The target is a YbaY family lipoprotein from Deinococcus, or possibly one domain of it. The site spans several beta strands, a neighboring loop and a short helical stretch, and the binder is a 120-residue nanobody.

Target sequence: MKIFSLFAATLLLGAAPTTQAQTVINGVTITKPGQKAAAPTRRTVPAFVDQNIPADWVDVRGRVATGSAGRTDLPAGSKVTVELRDITVPTAAKTLVSTTFPSASLPVSYQLVSSPRRFTSSGQYAVRVSVNNAAGKLIYSNTVQQLINPAAKRILADMRVSAP

Starting nanobody: QVQLVESGGGLVQAGGSLRLSCAASGFTVSDNFIGWYRQAPGKQRELVAAIFPFQEPDYADFVEGRFTISRGNAKNTVYLQMNSLSVEDTAVYYCATVLRLGGSPSKQYWGQGTQVTVSS

Structure prediction before any mutation:
């Protein structure tokens, strides 16, 4: 039988009565079959659990939010773009990796992973966020540069955005 | 059983194109990291391109827009379309993934490789 397990089939029907091991990262719902949601630990960063990437790769995660408490609604068709950039030479800034996904609201969780060969010990690297409406107009971005240290390999970088 | 099988290599003239395939079994390609790597004689293995469930593909700088990584989820296969090939692209090409199976530590799994030879 090529059908997912009974547990997975139950999740597809949307009738599951219990807490699922689900997160939404870059607009994608991630559910691991047969895995129960872990009890939260103090200040747990869920995005670092059980994502299989090469051990020496850089993994940057966080939330994108405005300064407002709670939910910020976005216009229909809005997209969130998160970029890891090499800004060593400010006039020649370069996007190393990026993700773009639709969202109806903020906050959202993001993850970017990059090969260690992208980084040098003398380089400067930052996360940039832009939120564009359906017409492609910028409606939110981060106004404070968010530098990251790739040597840490596992990096939490929450991003605060505001209207331009 | 986790297995990765590369195909599509061969001899091609400079300026030509090849499409490599990485057929996977024992895991789902759409849920996982897949990287294409290459190793030329006397050189270290180097990343060419990577595809992820939730971000844009990552390409090595030397690709310079000539290669495209993609996946065919119905066939559980990852592709590397290689255009405008030059002699410097001559290498064995490998696909790889990283998986954590049965509570064991994460482990990188490699295919056997496929030879690409670009003649001038």
């Amino acid at each position: 039988m090529k059908i997912f397990s009974l547990f997975a089939a139950t999740l597809l029907l949307g009738a599951a009565p219990t807490t699922q091991a689900q997160t939404v990262i870059n607009g994608v719902t991630i559910t691991k079959p047969g895995q129960k949601a872990a009890a939260p630990t103090r200040r747990t960063v869920p995005a670092f659990v059980d994502q299989n990437i090469p051990a020496d790769w850089v993994d940057v995660r966080g939330r994108v939010a405005t300064g407002s408490a709670g939910r910020t609604d976005l216009p229909a068709g809005s997209k969130v773009t998160v970029e890891l950039r090499d800004i060593t030479v400010p006039t020649a800034a370069k996007t190393l990796v990026s993700t773009t996904f639709p969202s109806a609201s903020l906050p959202v969780s993001y993850q970017l992973v990059s090969s260690p060969r992208r980084f040098t010990s003398s380089g400067q690297y930052a996360v940039r966020v832009s939120v564009n409406n359906a017409a492609g107009k910028l409606i939110y971005s981060n106004t404070v540069q968010q530098l990251i240290n790739p040597a840490a390999k596992r990096i939490l970088a929450d991003m605060r955005v505001s209207a331009p | 059983q986790v297995q990765l099988v590369e195909s599509g290599g061969g001899l091609v003239q400079a300026g030509g194109s090849l499409r490599l395939s990485c057929a996977a079994s024992g895991f789902t390609v759409s849920d996982n990291f897949i990287g294409w790597y290459r190793q030329a004689p006397g050189k270290q293995r180097e990343l060419v391109a990577a595809i992820f469930p939730f971000q844009e593909p990552d390409y090595a700088d030397f690709v310079e827009g000539r290669f495209t990584i993609s996946r065919g989820n119905a066939k559980n296969t990852v592709y590397l379309q290689m255009n405008s090939l030059s002699v410097e692209d001559t290498a064995v090409y490998y696909c790889a993934t990283v998986l954590r199976l049965g509570g064991s530590p994460s482990k990188q799994y490699w295919g056997q490789g496929t030879q690409v030879t670009v003649s001038s």

All structures here are computed, so every effect on binding is a prediction rather than a measurement. Residues are numbered sequentially along each chain, without an antibody numbering scheme.

At the start, the binder's F33, L47, A50 and F52 gather around target W57. Its CDR2 loop pairs with the strand at target S98, while its D58 and D61 form salt bridges with target R118. Each step mutates the running best, initially this design.

## Step 1: F33G/D58Q/Y59W

Is F33G/D58Q/Y59W bad news for binding?

Prediction: Yes, binding suffers badly. Beforehand, binder F33 rests against target P54 and W57, while D58 and the backbone of Y59 engage target R118. The variant cannot be placed with confidence. Losing an aromatic ring and a salt bridge is a plausible cause, but no single mutation can be blamed.

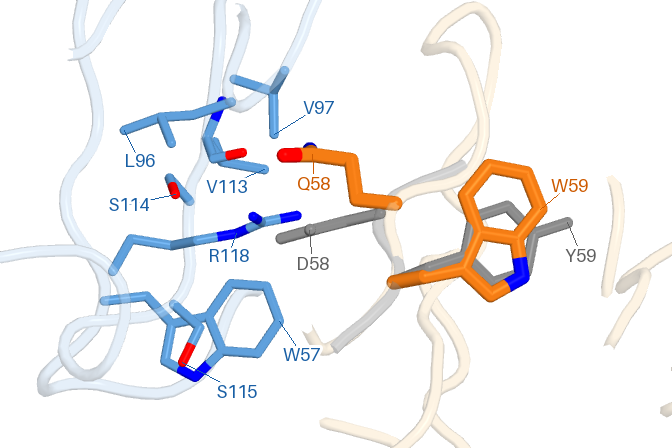
D58Q/Y59W laid onto the earlier pose near target V97 and R118, with old side chains gray, new ones orange and target residues blue. Here and below, any dashes link polar atoms that lie close in one sampled model; the text goes by what most predictions agree on, which may be fewer bonds.

## Step 2: V98D/R100Y

True or false: V98D/R100Y binds less tightly than the running best.

Prediction: True, much less tightly. In CDR3, V98 lies against target N52, I53 and P54, and aspartate retains only I53 and P54. Putting a charge beside those nonpolar residues may cost more than binder Y100 gains by reaching target D50 and N52.

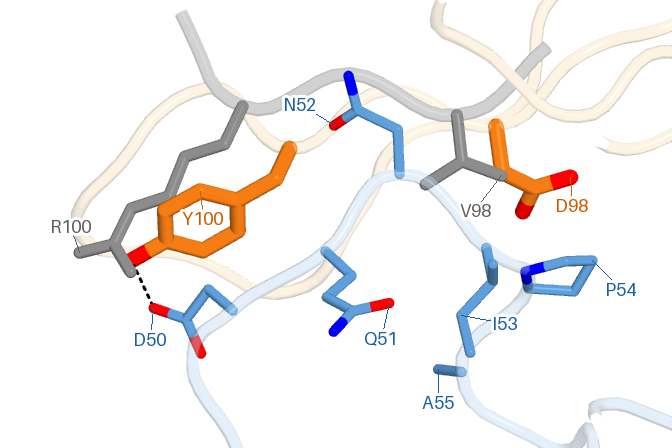
V98D/R100Y beside the target loop from D50 to A55.

## Step 3: F54Y/Q55V

What is the verdict on F54Y/Q55V?

Prediction: Strongly detrimental. In CDR2, Y54 keeps its backbone hydrogen bond to target T99 but loses phenylalanine's contacts with target N26, V28 and I30. V55 still touches target L112, yet valine cannot make glutamine's hydrogen bond to the backbone of target V113. The pose shifts, and either mutation could be responsible.

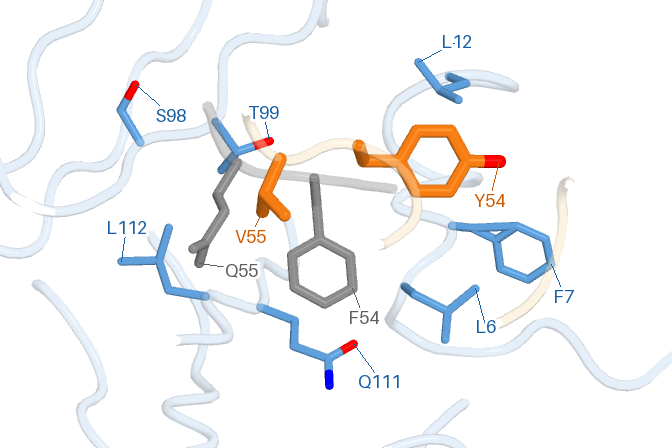
F54Y/Q55V near target S98, T99, Q111 and L112.

## Step 4: S106R

Before S106R goes on the order sheet, does it hurt binding?

Prediction: No, it helps. This CDR3 serine only grazes target N52. The longer arginine hydrogen-bonds to the backbone of target D50, Q51 and I53 and leans on Q51 and A55, despite the like charge of target R154 nearby. Binder D58 also gains hydrogen bonds to target S114 and S115. Extra reach may explain the benefit, and S106R is carried forward.

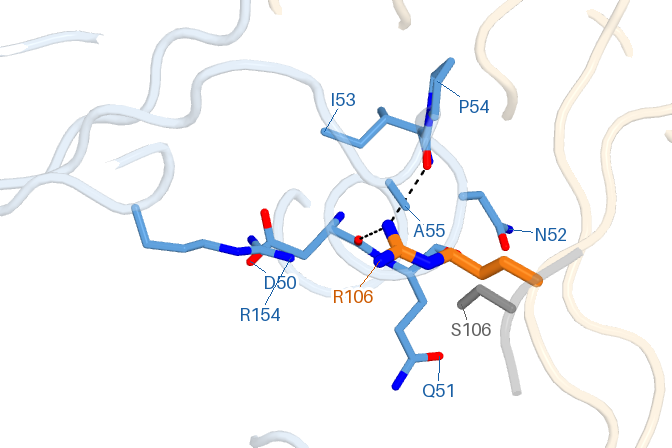
S106R with target D50, Q51, I53, A55 and R154.

## Step 5: P53M/R100M

Good or bad for binding: P53M/R100M?

Prediction: Bad. Binder position 53 has no lasting target contact either way, and M100 gains a backbone hydrogen bond to target N52. However, CDR2 loses contacts, including that of F52 with target W57. The rigid proline may have been helping to shape this loop.

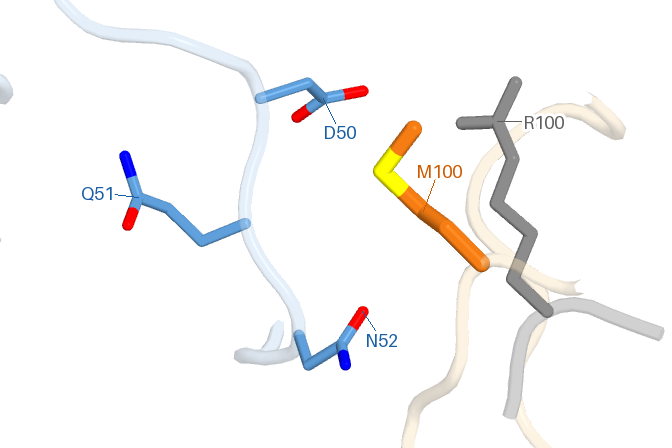
R100M beside target D50, Q51 and N52.

## Step 6: L99T

Does L99T leave binding intact?

Prediction: No, it impairs binding. Both side chains at this CDR3 position merely brush target N52. The losses come elsewhere: binder D58 stops packing against target S114, and R106 loses its hydrogen bond to target I53. Leucine may support the interface indirectly.

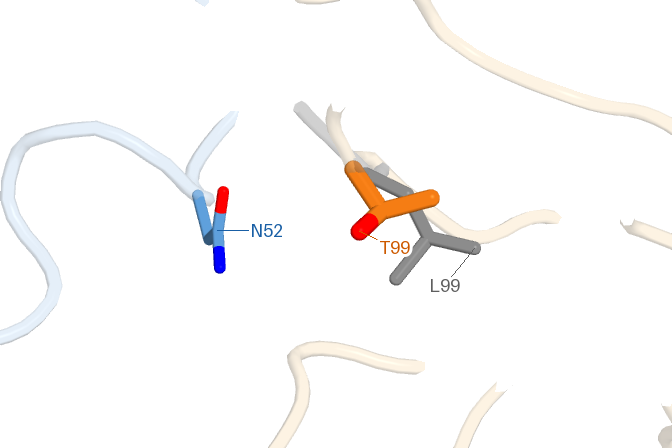
L99T next to target N52.

## Step 7: D31R/N32F/P57M

Does D31R/N32F/P57M spell trouble for binding?

Prediction: Yes, binding suffers. In CDR1, F32 settles against target N52, while binder R31 and M57 lose the faint contacts of their predecessors. The pose moves, separating binder A50 from target W57 and breaking the hydrogen bond from D58 to target S114. The new packing apparently fails to compensate.

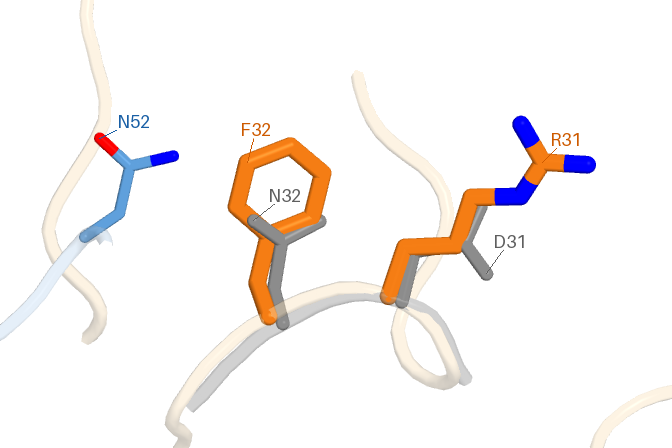
D31R/N32F near target N52, with the old binder laid onto the new pose.

## Step 8: D31S/F54W

True or false: D31S/F54W weakens binding relative to the running best.

Prediction: False; it binds more tightly. Binder W54 preserves the backbone hydrogen bond to target T99 and trades contacts with target N26, V28 and V49 for I53, Q111 and V113. Its broad ring thus spans loop and strand. Binder S31 makes no persistent contact, so tryptophan is the likelier contributor, though neither is tested alone. Both join the running best.

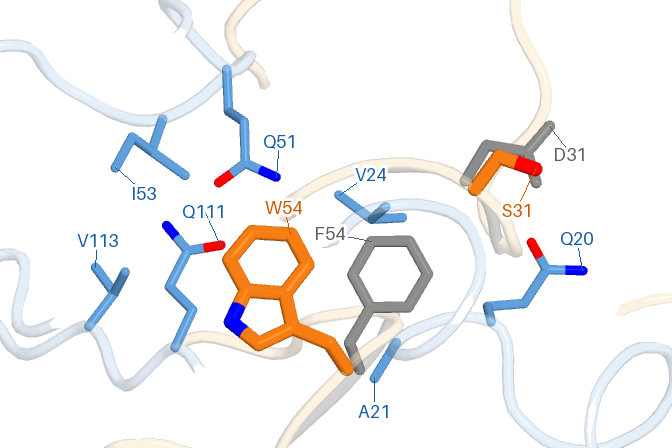
D31S/F54W with target I53, Q111 and V113.

## Step 9: N32F

What is the verdict on N32F alone?

Prediction: Detrimental. Phenylalanine again presses against target N52, which asparagine only skims. Meanwhile, binder R100 loses a hydrogen bond to target N52, and R106 loses one to target Q51. The bulky ring may disturb how CDR3 meets this polar stretch.

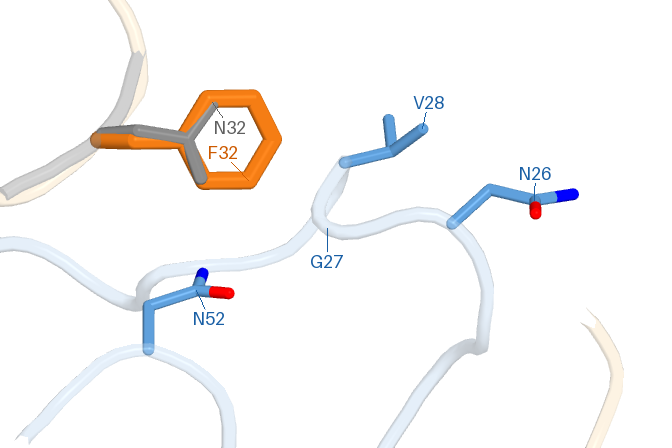
N32F near target N26, V28 and N52, with the old binder laid onto the new pose.

## Step 10: S30R

Would ordering S30R mean giving up any binding?

Prediction: No, it is essentially neutral. Neither serine nor arginine keeps contact with the target from this CDR1 position, so the added charge has no evident partner. The running best keeps S30.

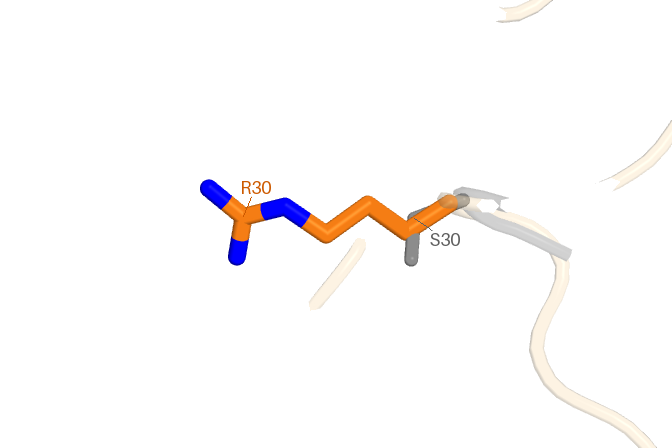
S30R, with no target residue close enough to draw.

## Step 11: R106L

Is R106L good or bad for binding?

Prediction: Neither. Leucine gives up arginine's hydrogen bonds to the backbone of target Q51 and I53 and touches that loop only lightly. It also removes a positive charge near target R154, so the effects may cancel. Those bonds alone therefore may not explain the gain in step 4. The running best keeps R106.

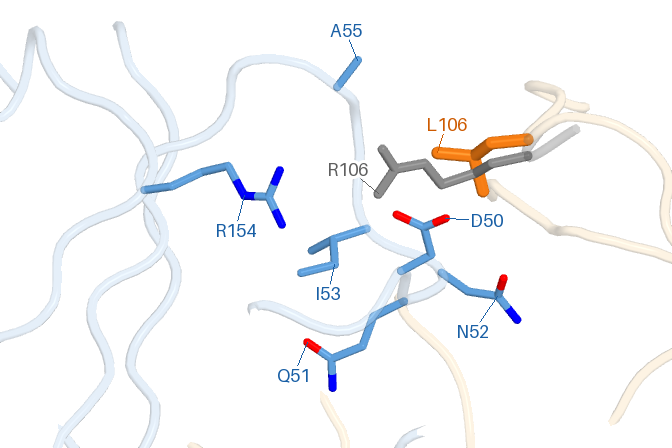
R106L with target Q51, I53, A55 and R154.

## Step 12: F52L/E56T/Y59Q

Does binding survive F52L/E56T/Y59Q?

Prediction: Yes, and it improves. In CDR2, L52 stays against target V113 but leaves target W57. T56 retains the backbone pairing with target S98 and adds a side-chain hydrogen bond to that backbone, a job suited to its short hydroxyl-bearing side chain. Q59 keeps its backbone bond to target R118, and binder D58 gains packing against target W57 and R118. The credit cannot be divided, and all three mutations are carried forward.

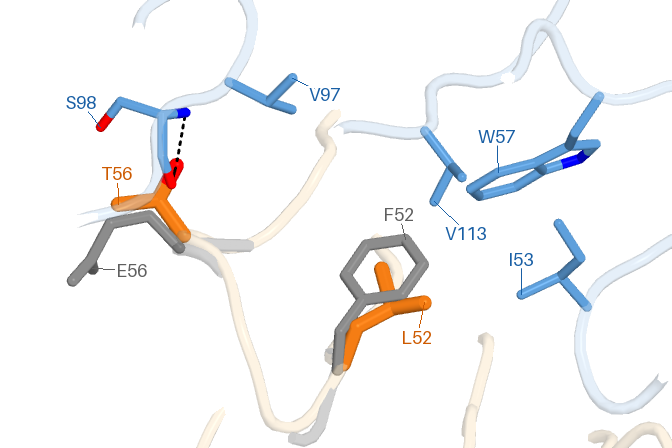
F52L/E56T near target W57, S98 and V113.

## Step 13: L52H/D58M/R106T

Is L52H/D58M/R106T bad news for binding?

Prediction: Yes, binding drops. Binder H52 still meets target V113. M58 fills roughly the same spot as aspartate but cannot supply its salt bridge to target R118 or its hydrogen bonds to S114 and S115. T106 loses arginine's bond to target I53, the pose shifts, and binder W54 leaves target I53 and Q111. The lost polar network is one likely factor.

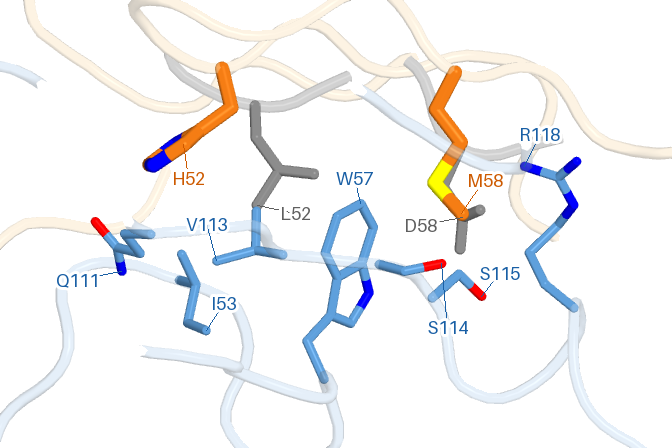
L52H/D58M with target V113, S114, S115 and R118.

## Step 14: P57I/R100L

True or false: P57I/R100L holds the target less tightly than the running best does.

Prediction: True, far less tightly. Like proline, binder I57 hardly reaches target L96 and V97. L100 keeps the backbone bond to target N52 and adds contact with Q51. The pose shifts and binder D58 loses packing against target R118, but these changes do not explain so large a drop.

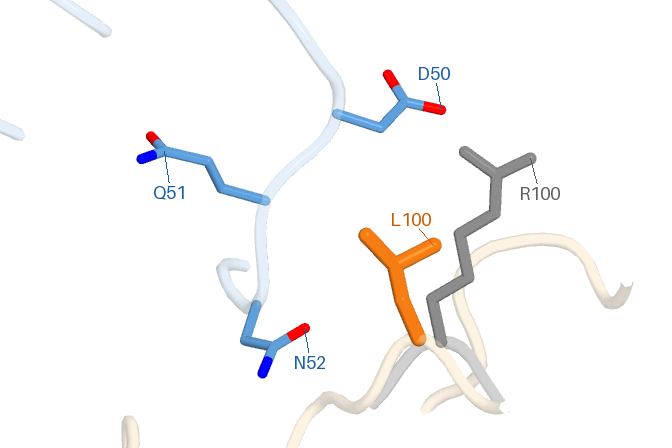
R100L beside target D50, Q51 and N52.

## Step 15: F33D/Q59Y/R106G

What is the verdict on F33D/Q59Y/R106G?

Prediction: Severely detrimental. No reliable pose emerges, so the new contacts are unknown. F33D replaces the ring lying against target P54 and W57 with a charge, and R106G removes the side chain that reaches target I53 and A55. Since Q59Y restores a previously tolerated residue, the other two are the likelier causes.

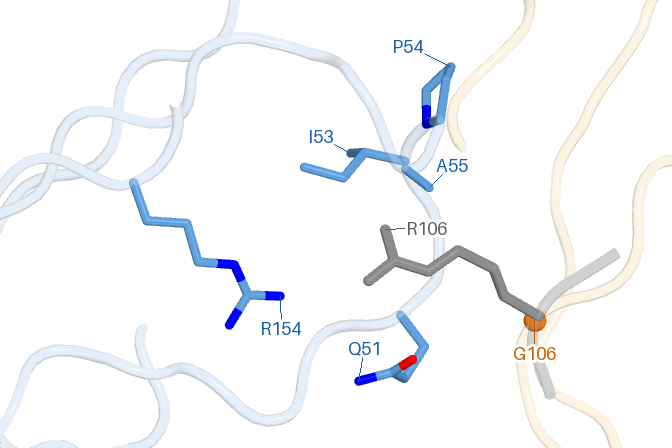
R106G laid onto the earlier pose near target I53, A55 and R154.

## Step 16: T56M/L99Q/R100N

Before T56M/L99Q/R100N is ordered, does it hurt binding?

Prediction: Yes, binding suffers. Binder M56 and N100 keep their backbone bonds to target S98 and N52, respectively, and Q99 remains at the fringe of the interface. Methionine lacks threonine's extra hydrogen bond, however, and the pose moves. Replacing L99 may also contribute, as step 6 suggests.

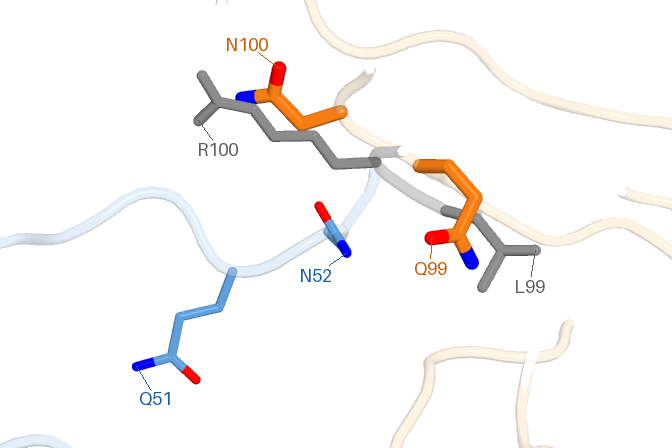
L99Q/R100N beside target Q51 and N52.

## What this target wants

The overall best design comes from step 12. It carries D31S/F52L/F54W/E56T/Y59Q/S106R and is predicted to bind far better than the start, with a confidently modelled interface.

Final nanobody: QVQLVESGGGLVQAGGSLRLSCAASGFTVSSNFIGWYRQAPGKQRELVAAILPWQTPDQADFVEGRFTISRGNAKNTVYLQMNSLSVEDTAVYYCATVLRLGGSPRKQYWGQGTQVTVSS

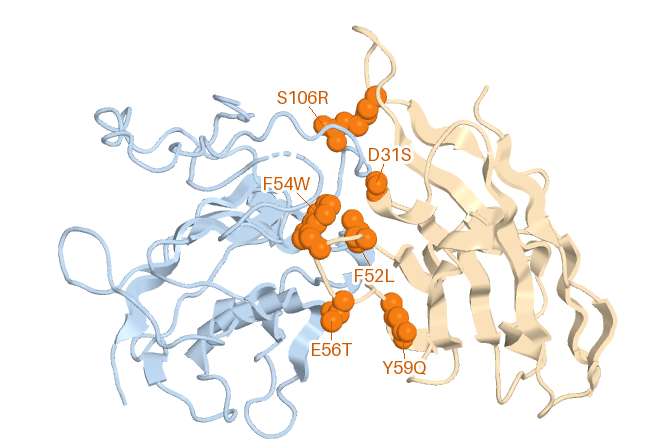
The final complex, with the target pale blue, the binder pale orange and side chains that differ from the start as orange spheres.

The predictions favor a nonpolar center: binder F33, L47 and A50 around target W57, V98 against target I53 and P54, and L52 and a large aromatic W54 against target V113.

Around that center, they favor well-placed polar groups. Binder Q55 and T56 hydrogen-bond to the backbone of target V113 and S98. Acidic D58 and D61 meet target R118, with D61 also reaching target K94. Binder positions 59 and 100 bond through their own backbones, so those bonds imply no particular side chain. At binder position 106, arginine outperforms serine and leucine does about as well as arginine, suggesting that size matters more than charge.

The predictions argue directly against phenylalanine at binder position 32 and threonine at 99. More tentatively, because the mutations come in groups, they discourage removing the binder's F33 ring or D58 charge, putting a charge at V98, or replacing Q55, R100 or the CDR2 prolines P53 and P57.